# Fitting a nanobody to a bacterial FHA domain

The target is a bacterial protein containing a forkhead-associated (FHA) domain, and the sequence here may represent just one domain of it.

Target sequence: MHAVLVIERGSSAGKQFSLSDEQSNIGRWDAEGGVFPDVDLDSDDPEAKVSRRHARISRRDGQYAIEDLGSTNGTFVNRGRRLAPGNSQPLQDGDEIIVGKTFLRFRVAK

The site is made mostly of loops and strands, with aromatic side chains set among several aspartates. The binder is a 124-residue nanobody, whose three binding loops are CDR1, CDR2 and CDR3.

Starting nanobody: EVQLLESGGGEVQPGGSLRLSCAASGFTVSEYIMSWYRQAPGKQREWVSIISPQGRTAYAESVKGRFTISRDNAKNTLYLQMSSLRAEDTAVYYCARLKSNFGPMEEPSAAAYWGQGTLVTVKP

Here is the predicted structure of the unmutated complex.
């Protein structure tokens, strides 16, 4: 584990997801469609505002980036502009990430 | 060094049960997407089951209701409990650690690491 995502709002607040690989997909599990994200928000997204293939966090040379994978409801960092699909944006320790209606805190492991 | 060591294969009668184990070393099983595959004689390797870091599971249609994937984090071990075994379940069973963002599950490139396999023979 090199980083974690922590849900910050709602009934799932405090739930953590370990980031251990060079890339980590964020989305909703869909076995029939063959979609198995590393960060599976299916049980934490009752209004289904998170796409199956929503976002991806990448780690390269100790630096993190996030990209939107063509989500319906968007990906946002620190309440900024909606990320353009396919464009990577730098991600820093302590950043807030919003995917759909799910609020996540990004933390780098010590 | 990453290693995956399958065990628990053997001969079984139709309708019988077996439990396969995959002892992992060099990484923490619960941090990765883990999977079982199998390869019958003369056939391509096919996906059987998957378990996510959060414990979500999925199964190939041919094994739903008969096979259960699980893990024991204290032993760093992945399991496949097989029941109601049929002749068509005869295969070498492989444990795998999948890549993040893997392509089609049946492709060999879906896995970052494979075990050596354990043979399951269901008698006719």
């Amino acid at each position: 584990m090199h980083a974690v995502l922590v849900i910050e709002r709602g009934s799932s607040a405090g739930k953590q997801f370990s980031l251990s690989d060079e890339q980590s997909n964020i989305g909703r599990w869909d076995a029939e469609g063959g979609v198995f994200p590393d960060v599976d928000l299916d049980s934490d997204d009752p209004e289904a505002k998170v796409s199956r293939r929503h976002a991806r966090i990448s780690r390269r040379d100790g630096q993190y980036a996030i990209e939107d994978l063509g989500s319906t409801n968007g990906t946002f960092v620190n309440r900024g502009r909606r990320l353009a699909p396919g464009n990577s944006q730098p991600l820093q320790d302590g950043d807030e990430i919003i995917v759909g209606k799910t609020f996540l805190r990004f933390r780098v492991a010590k | 060094e990453v290693q995956l060591l399958e065990s628990g294969g053997g001969e079984v009668q139709p309708g019988g049960s077996l439990r396969l184990s995959c002892a992992a070393s060099g990484f923490t099983v619960s941090e990765y997407i883990m999977s079982w595959y199998r390869q019958a004689p003369g056939k391509q390797r096919e996906w059987v089951s998957i378990i996510s870091p959060q414990g979500r599971t999925a199964y190939a249609e041919s094994v739903k209701g008969r096979f259960t994937i699980s893990r024991d984090n204290a032993k760093n071990t992945l399991y496949l409990q097989m029941s109601s075994l049929r002749a068509e379940d005869t295969a070498v069973y492989y444990c795998a650690r999948l890549k993040s963002n893997f392509g089609p599950m049946e492709e060999p490139s879906a896995a970052a690491y494979w075990g050596q396999g354990t043979l399951v023979t269901v008698k006719p």

Residues are numbered sequentially along each chain, not by an antibody scheme. Every structure and binding outcome here is computed, not measured.

In the starting model, CDR1 meets target M1 and S20. CDR2 lies against the target's aromatic F17, W29 and F36 and its acidic D38, D40 and D42. CDR3 reaches target D21, Q23, F36, D38 and R56.

## 1. I50→Y

Q: What happens when I50→Y puts an aromatic ring into the binder's CDR2?

A: Predicted binding is far weaker. The original isoleucine rests against target W29 and F36, whereas the mutant cannot be placed reliably on the target. Tyrosine may be too bulky to fit beside those rings, or its hydroxyl may be hard to bury. I50 stays.

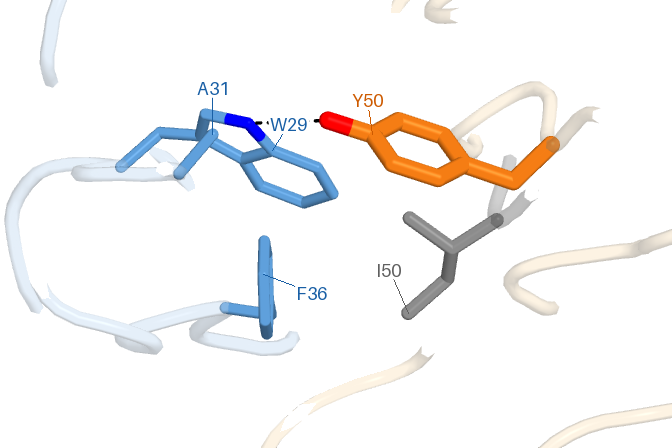
I50→Y near target W29, A31 and F36, with the old side chain gray, the new one orange and target residues blue. In every panel, a dashed line is a polar contact in that particular model; the text follows the consensus of the predictions, so the two can differ.

## 2. A58→Q

Q: How does A58→Q, a longer and more polar side chain in CDR2, compare with the starting design?

A: It makes predicted binding much weaker. Binder A58 also lies against target W29 and F36, using only a methyl group. The mutant gives no trustworthy model of the complex, but a reasonable inference is that glutamine crowds a tight, nonpolar contact.

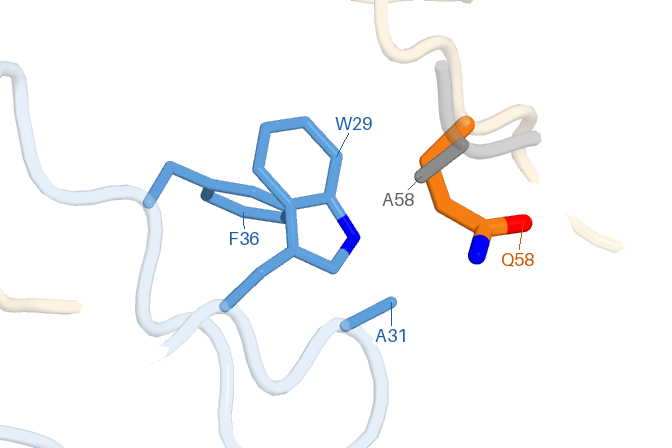
A58→Q beside target W29, A31 and F36.

## 3. R56→S

Q: What does R56→S do, replacing a long, charged CDR2 residue with a short, neutral one?

A: Predicted binding is weaker. Binder R56 lies along target W29 and forms salt bridges with D40 and D42. Serine still touches W29 and hydrogen-bonds to D40, so the likely cost is the loss of a positive charge facing the acidic patch.

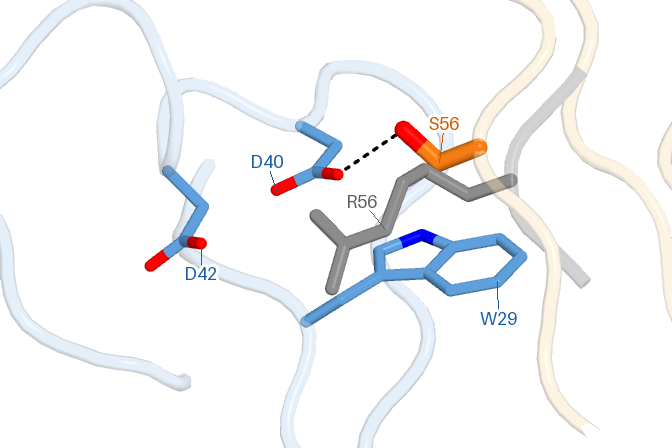
R56→S with target W29, D40 and D42.

## 4. I50→F

Q: Phenylalanine is tyrosine without the hydroxyl, so how does I50→F fare?

A: Again, predicted binding is far weaker. Isoleucine's fit against target W29 and F36 gives way to a complex too uncertain to interpret. The hydroxyl cannot explain both results at this position, which points to the size or shape of the ring.

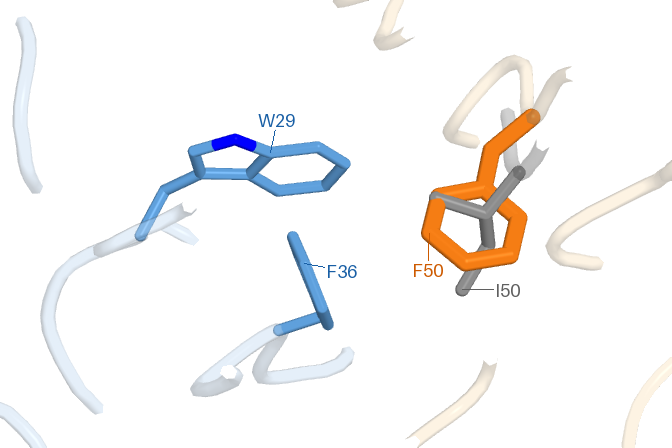
I50→F next to target W29 and F36.

## 5. F102→I

Q: In CDR3, what follows when F102→I trades a ring for a branched side chain?

A: Predicted binding is about the same. Phenylalanine's contact with target F36 disappears, and isoleucine only grazes target N25 and R53. The ring seems to contribute little in this pose. The starting design remains the best design so far.

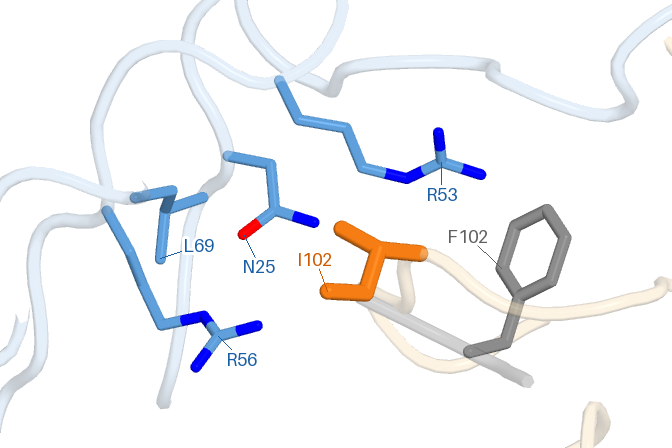
F102→I, with the old binder laid onto the new pose, near target N25, R53, R56 and L69.

## 6. R56→P

Q: What comes of R56→P, which introduces a proline into CDR2?

A: The mutant's predicted binding is much weaker, and no dependable bound arrangement emerges. Proline cannot reproduce arginine's salt bridges to target D40 and D42. It also constrains the backbone, which may explain why it costs more than serine does.

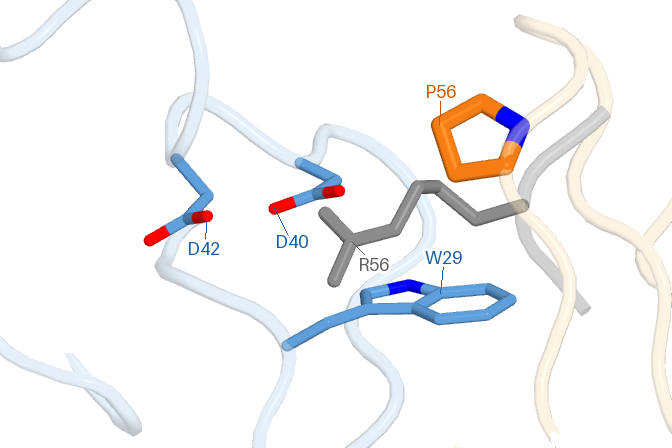
R56→P alongside target W29, D40 and D42.

## 7. I33→Q/P104→G

Q: What is the effect of I33→Q/P104→G, which adds an amide to CDR1 and removes a proline from CDR3?

A: Predicted binding is stronger. Where I33 only brushes target F36 and D38, glutamine hydrogen-bonds to the backbone of F36. Binder position 104 has no lasting target contact before or after, yet its neighbours gain some. Binder S100 adds a hydrogen bond to target N25, while binder F102 settles against target I26 and forms a backbone-to-backbone hydrogen bond with F36.

Glutamine may supply a polar anchor while glycine lets CDR3 adjust, but their contributions cannot be separated. Both mutations are carried forward in the best design so far.

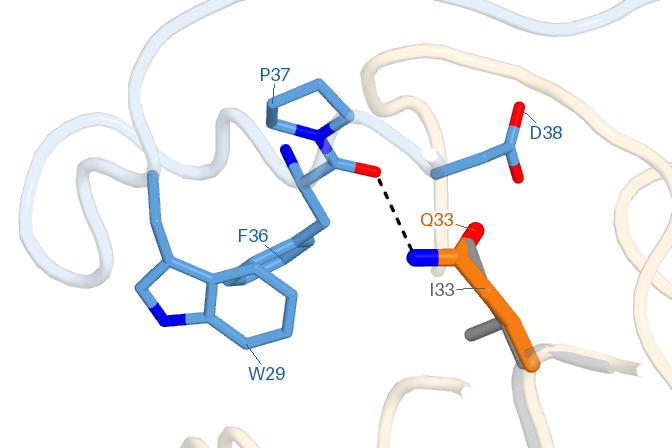
I33→Q among target W29, F36, P37 and D38.

## 8. L98→R

Q: How does this updated design respond to L98→R, a new positive charge in CDR3?

A: It shows weaker predicted binding. Leucine makes only glancing contact with target D21, and arginine merely skims D21 and F36 without forming a salt bridge. Binder Y32 and Q33 gain contacts, but hydrogen bonds from binder Q54 to target D38 and from binder S100 to target D21 vanish, as does the contact of F102 with target I26. Arginine appears to disturb its surroundings without finding a partner.

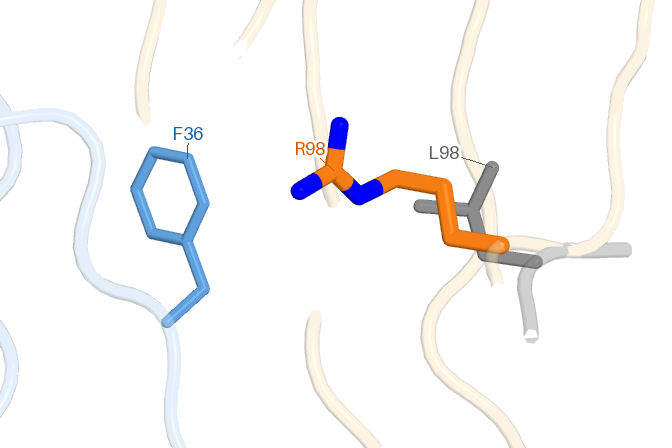
L98→R near target F36.

## 9. A58→V/S100→M

Q: What about A58→V/S100→M, which places larger nonpolar side chains in CDR2 and CDR3?

A: Predicted binding becomes far weaker, with no reliable placement of the nanobody. Valine may crowd target W29 and F36, where alanine fits. Methionine lacks the hydroxyl with which serine hydrogen-bonds to target N25, D38 and the backbone of Q23. Either mutation, or both, could be responsible.

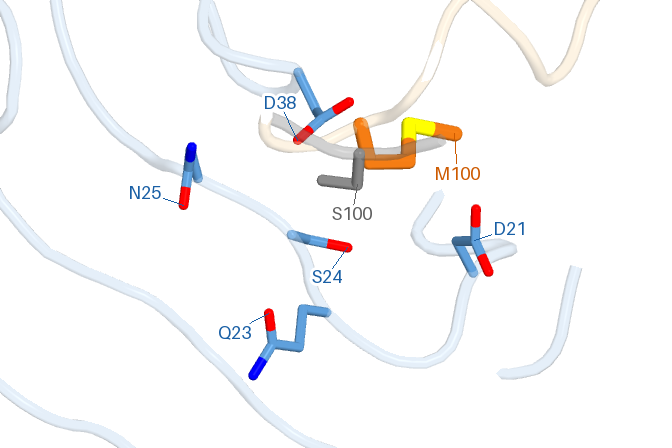
S100→M with target D21, Q23, S24, N25 and D38.

## 10. A58→G/L98→R

Q: Where does A58→G/L98→R lead, pairing a CDR2 glycine with the CDR3 arginine?

A: It leads to much weaker predicted binding. Glycine gives up alanine's packing against target W29 and F36, touching W29 and A31 only lightly, and R98 hardly reaches target D21. Binder Q33 and T57 gain hydrogen bonds, but F102 loses its contact with target I26 and its backbone bond to F36. Since L98→R alone costs less, removing the methyl at position 58 probably adds to the damage.

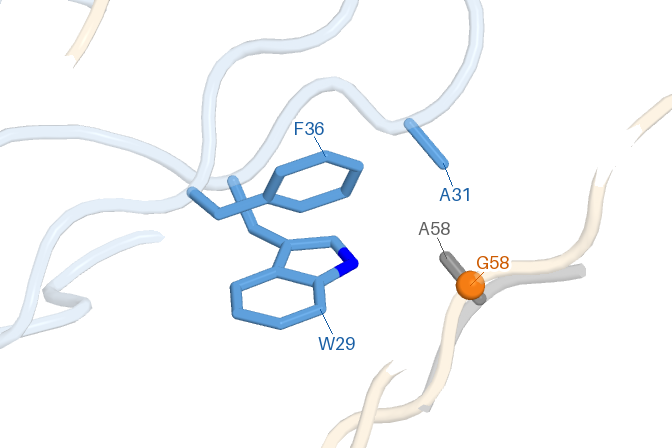
A58→G beside target W29, A31 and F36.

## 11. R56→Y

Q: What results from R56→Y, which keeps a large side chain in CDR2 but removes its charge?

A: Far weaker binding is predicted. Tyrosine lies against target W29 and D40 and hydrogen-bonds to K15 and S43, but the salt bridges to D40 and D42 are gone. Binder Q54, S100 and F102 also lose contacts. The new hydrogen bonds apparently cannot make up for the missing charge and the altered fit.

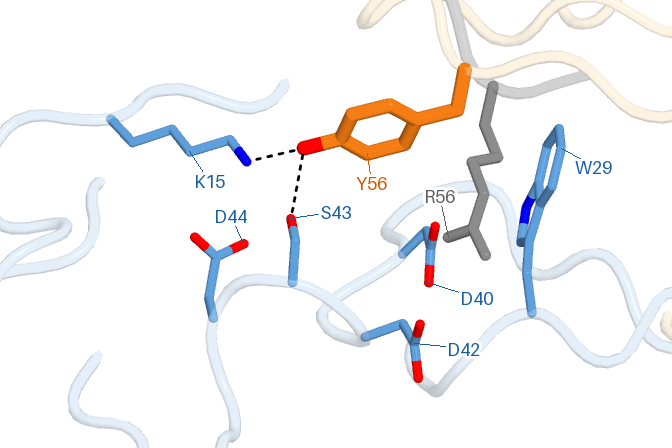
R56→Y amid target K15, W29, D40, D42, S43 and D44.

## 12. S100→G

Q: What happens when S100→G removes a small polar side chain from CDR3?

A: Predicted binding is weaker. Glycine keeps the backbone hydrogen bond to target D21, which needs no side chain. It loses serine's packing against D21 and Q23, along with the bonds to target N25, D38 and the Q23 backbone. This suggests that the small hydroxyl is well matched to this polar corner.

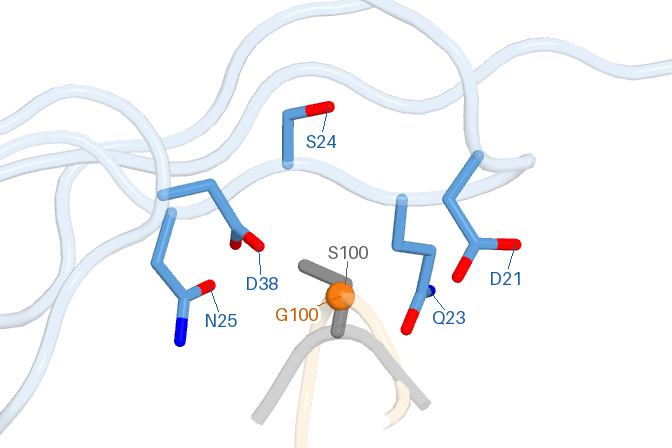
S100→G near target D21, Q23, S24, N25 and D38.

## 13. Q54→M/N101→I

Q: How does Q54→M/N101→I fare, with nonpolar residues replacing amides in CDR2 and CDR3?

A: Predicted binding is essentially unchanged. Methionine keeps glutamine's contact with target F17 and adds one with K15, perhaps offsetting the lost hydrogen bond to the D38 backbone. Isoleucine, like asparagine before it, only grazes target N25 and F36. Neither mutation is kept.

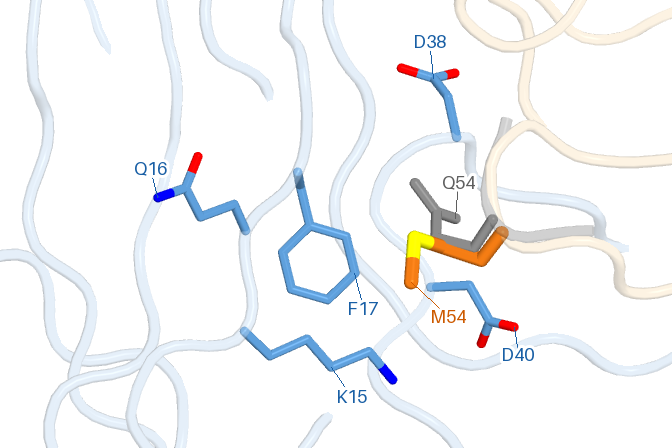
Q54→M with target K15, Q16, F17, D38 and D40.

## 14. S52→G

Q: What does another serine-to-glycine mutation, S52→G in CDR2, do?

A: It gives stronger predicted binding. Serine sits against target W29, while glycine scarcely touches it. The gains come nearby: the backbone of binder T57 hydrogen-bonds to W29, binder R56 packs against target D42, and binder A58 meets target A31. Removing the side chain plausibly lets CDR2 settle more closely around the tryptophan. S52→G joins I33→Q/P104→G in the best design so far.

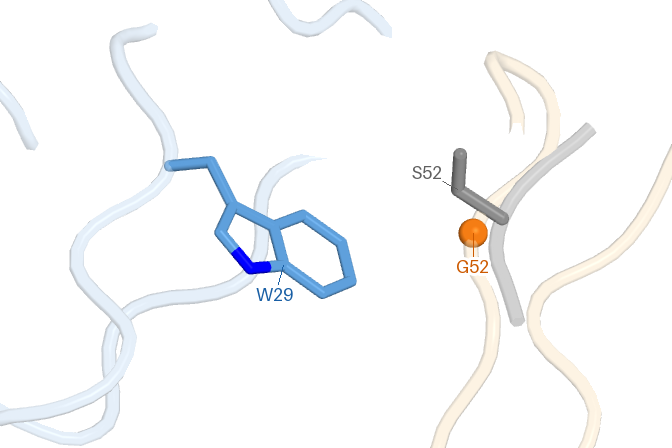
S52→G next to target W29.

## 15. N101→G

Q: And what of a glycine in CDR3, through N101→G?

A: Here predicted binding is weaker. Asparagine only brushes target N25 and F36, and glycine's contacts are similarly faint, so the local picture does not explain the result. Elsewhere, binder Q33 gains a bond to the target P37 backbone, while binder F102 loses target I26. A looser CDR3 is one possible cause.

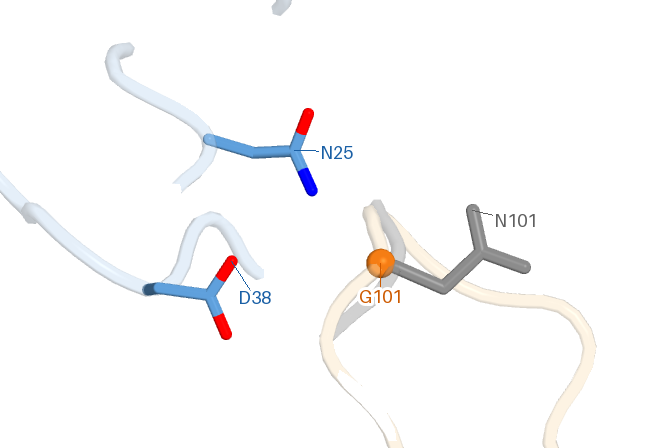
N101→G beside target N25 and D38.

## 16. E31→S/F102→W

Q: What follows from E31→S/F102→W, which shortens a CDR1 side chain and enlarges a CDR3 ring?

A: Predicted binding turns much weaker. Binder E31 rests on target M1 and hydrogen-bonds to its backbone and to S20, whereas serine hardly reaches S20. By this stage, binder F102 nestles among target N25, I26, V35, P37, R53 and L69. Tryptophan keeps most of these and gains a backbone bond to R53, but loses I26 and the backbone bond to F36.

Binder S100 also lets go of target D21. A lost CDR1 anchor and a displaced CDR3 are both plausible causes, and this mutant cannot distinguish them.

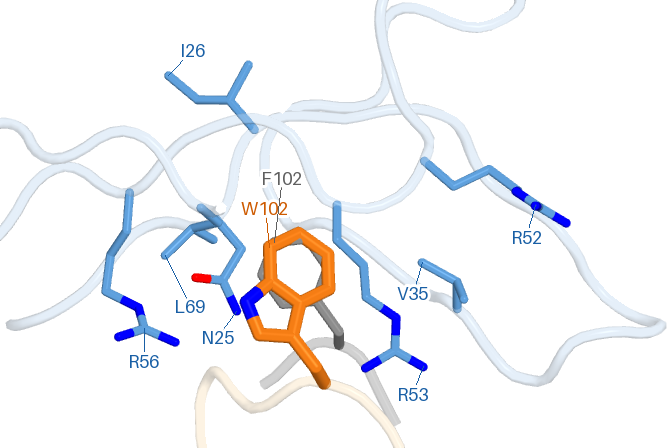
F102→W among target N25, I26, V35, R52, R53, R56 and L69.

## 17. Q54→D

Q: How does Q54→D, a short acidic residue in CDR2, compare with the best design so far?

A: Its predicted binding is far weaker. Glutamine leans on target F17, while aspartate puts a negative charge close to target D40. Binder T57 loses its bond to target W29, and binder A58 its contact with target A31. Repulsion probably pushes CDR2 out of position, which fits the tolerance of neutral methionine in Q54→M/N101→I.

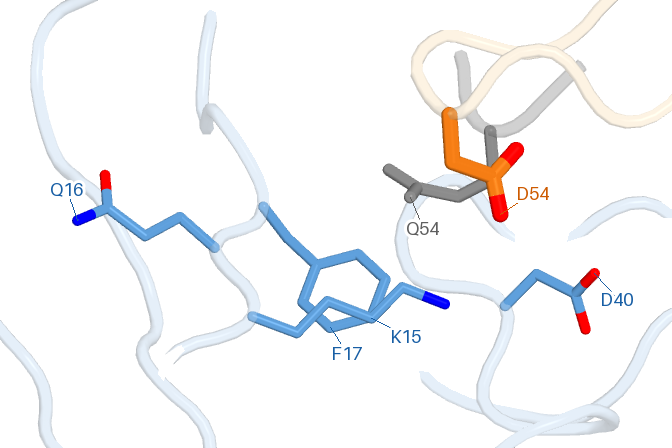
Q54→D near target K15, Q16, F17 and D40.

## 18. R56→Y

Q: What does R56→Y do now that binder position 52 is glycine?

A: Predicted binding is once more far weaker. Arginine in this design lies against target W29 and D42 and forms a salt bridge with D42, while the tyrosine mutant yields no credible complex. Serine, proline and tyrosine all lack the positive charge, which is probably their shared shortcoming.

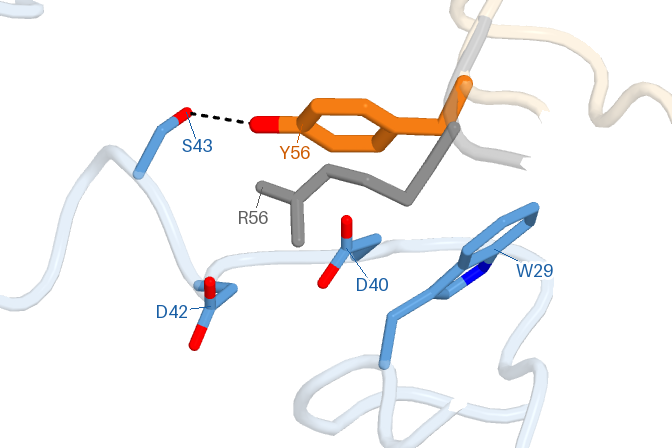
R56→Y with target W29, D40, D42 and S43.

## What this target wants from a binder

The best design overall is mutant 14, which carries I33→Q/S52→G/P104→G. Its predicted binding is far stronger than that of the starting nanobody, and its interface is modelled with confidence.

Final nanobody: EVQLLESGGGEVQPGGSLRLSCAASGFTVSEYQMSWYRQAPGKQREWVSIIGPQGRTAYAESVKGRFTISRDNAKNTLYLQMSSLRAEDTAVYYCARLKSNFGGMEEPSAAAYWGQGTLVTVKP

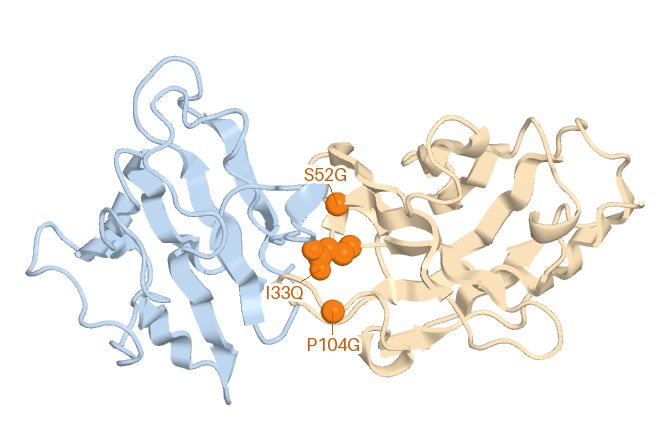
The whole final complex, with the target pale blue, the binder pale orange and side chains that differ from the start as orange spheres.

Around target W29 and F36, the predictions favor a compact CDR2, with isoleucine at binder position 50, glycine at 52 and alanine at 58. Facing the target's acidic patch, they favor arginine at binder position 56, which both lies along W29 and pairs with D42. Binder position 54 suits an uncharged side chain that can reach target F17.

In CDR3, the predictions favor serine at 100, whose hydroxyl bonds to target Q23, N25 and D38. They also favor glutamine at 33 together with glycine at 104, a pairing in which binder Q33 and F102 both bond to the target F36 backbone. Binder E31 holds target M1 and S20, and F102 sits among target I26, V35, P37 and L69. Both are worth retaining, though their separate importance in the final design is unresolved.

The predictions argue against aromatic rings at binder position 50, resizing 58, removing the charge at 56 or placing an acid at 54. They likewise disfavor arginine at 98 and glycine at 100 or 101.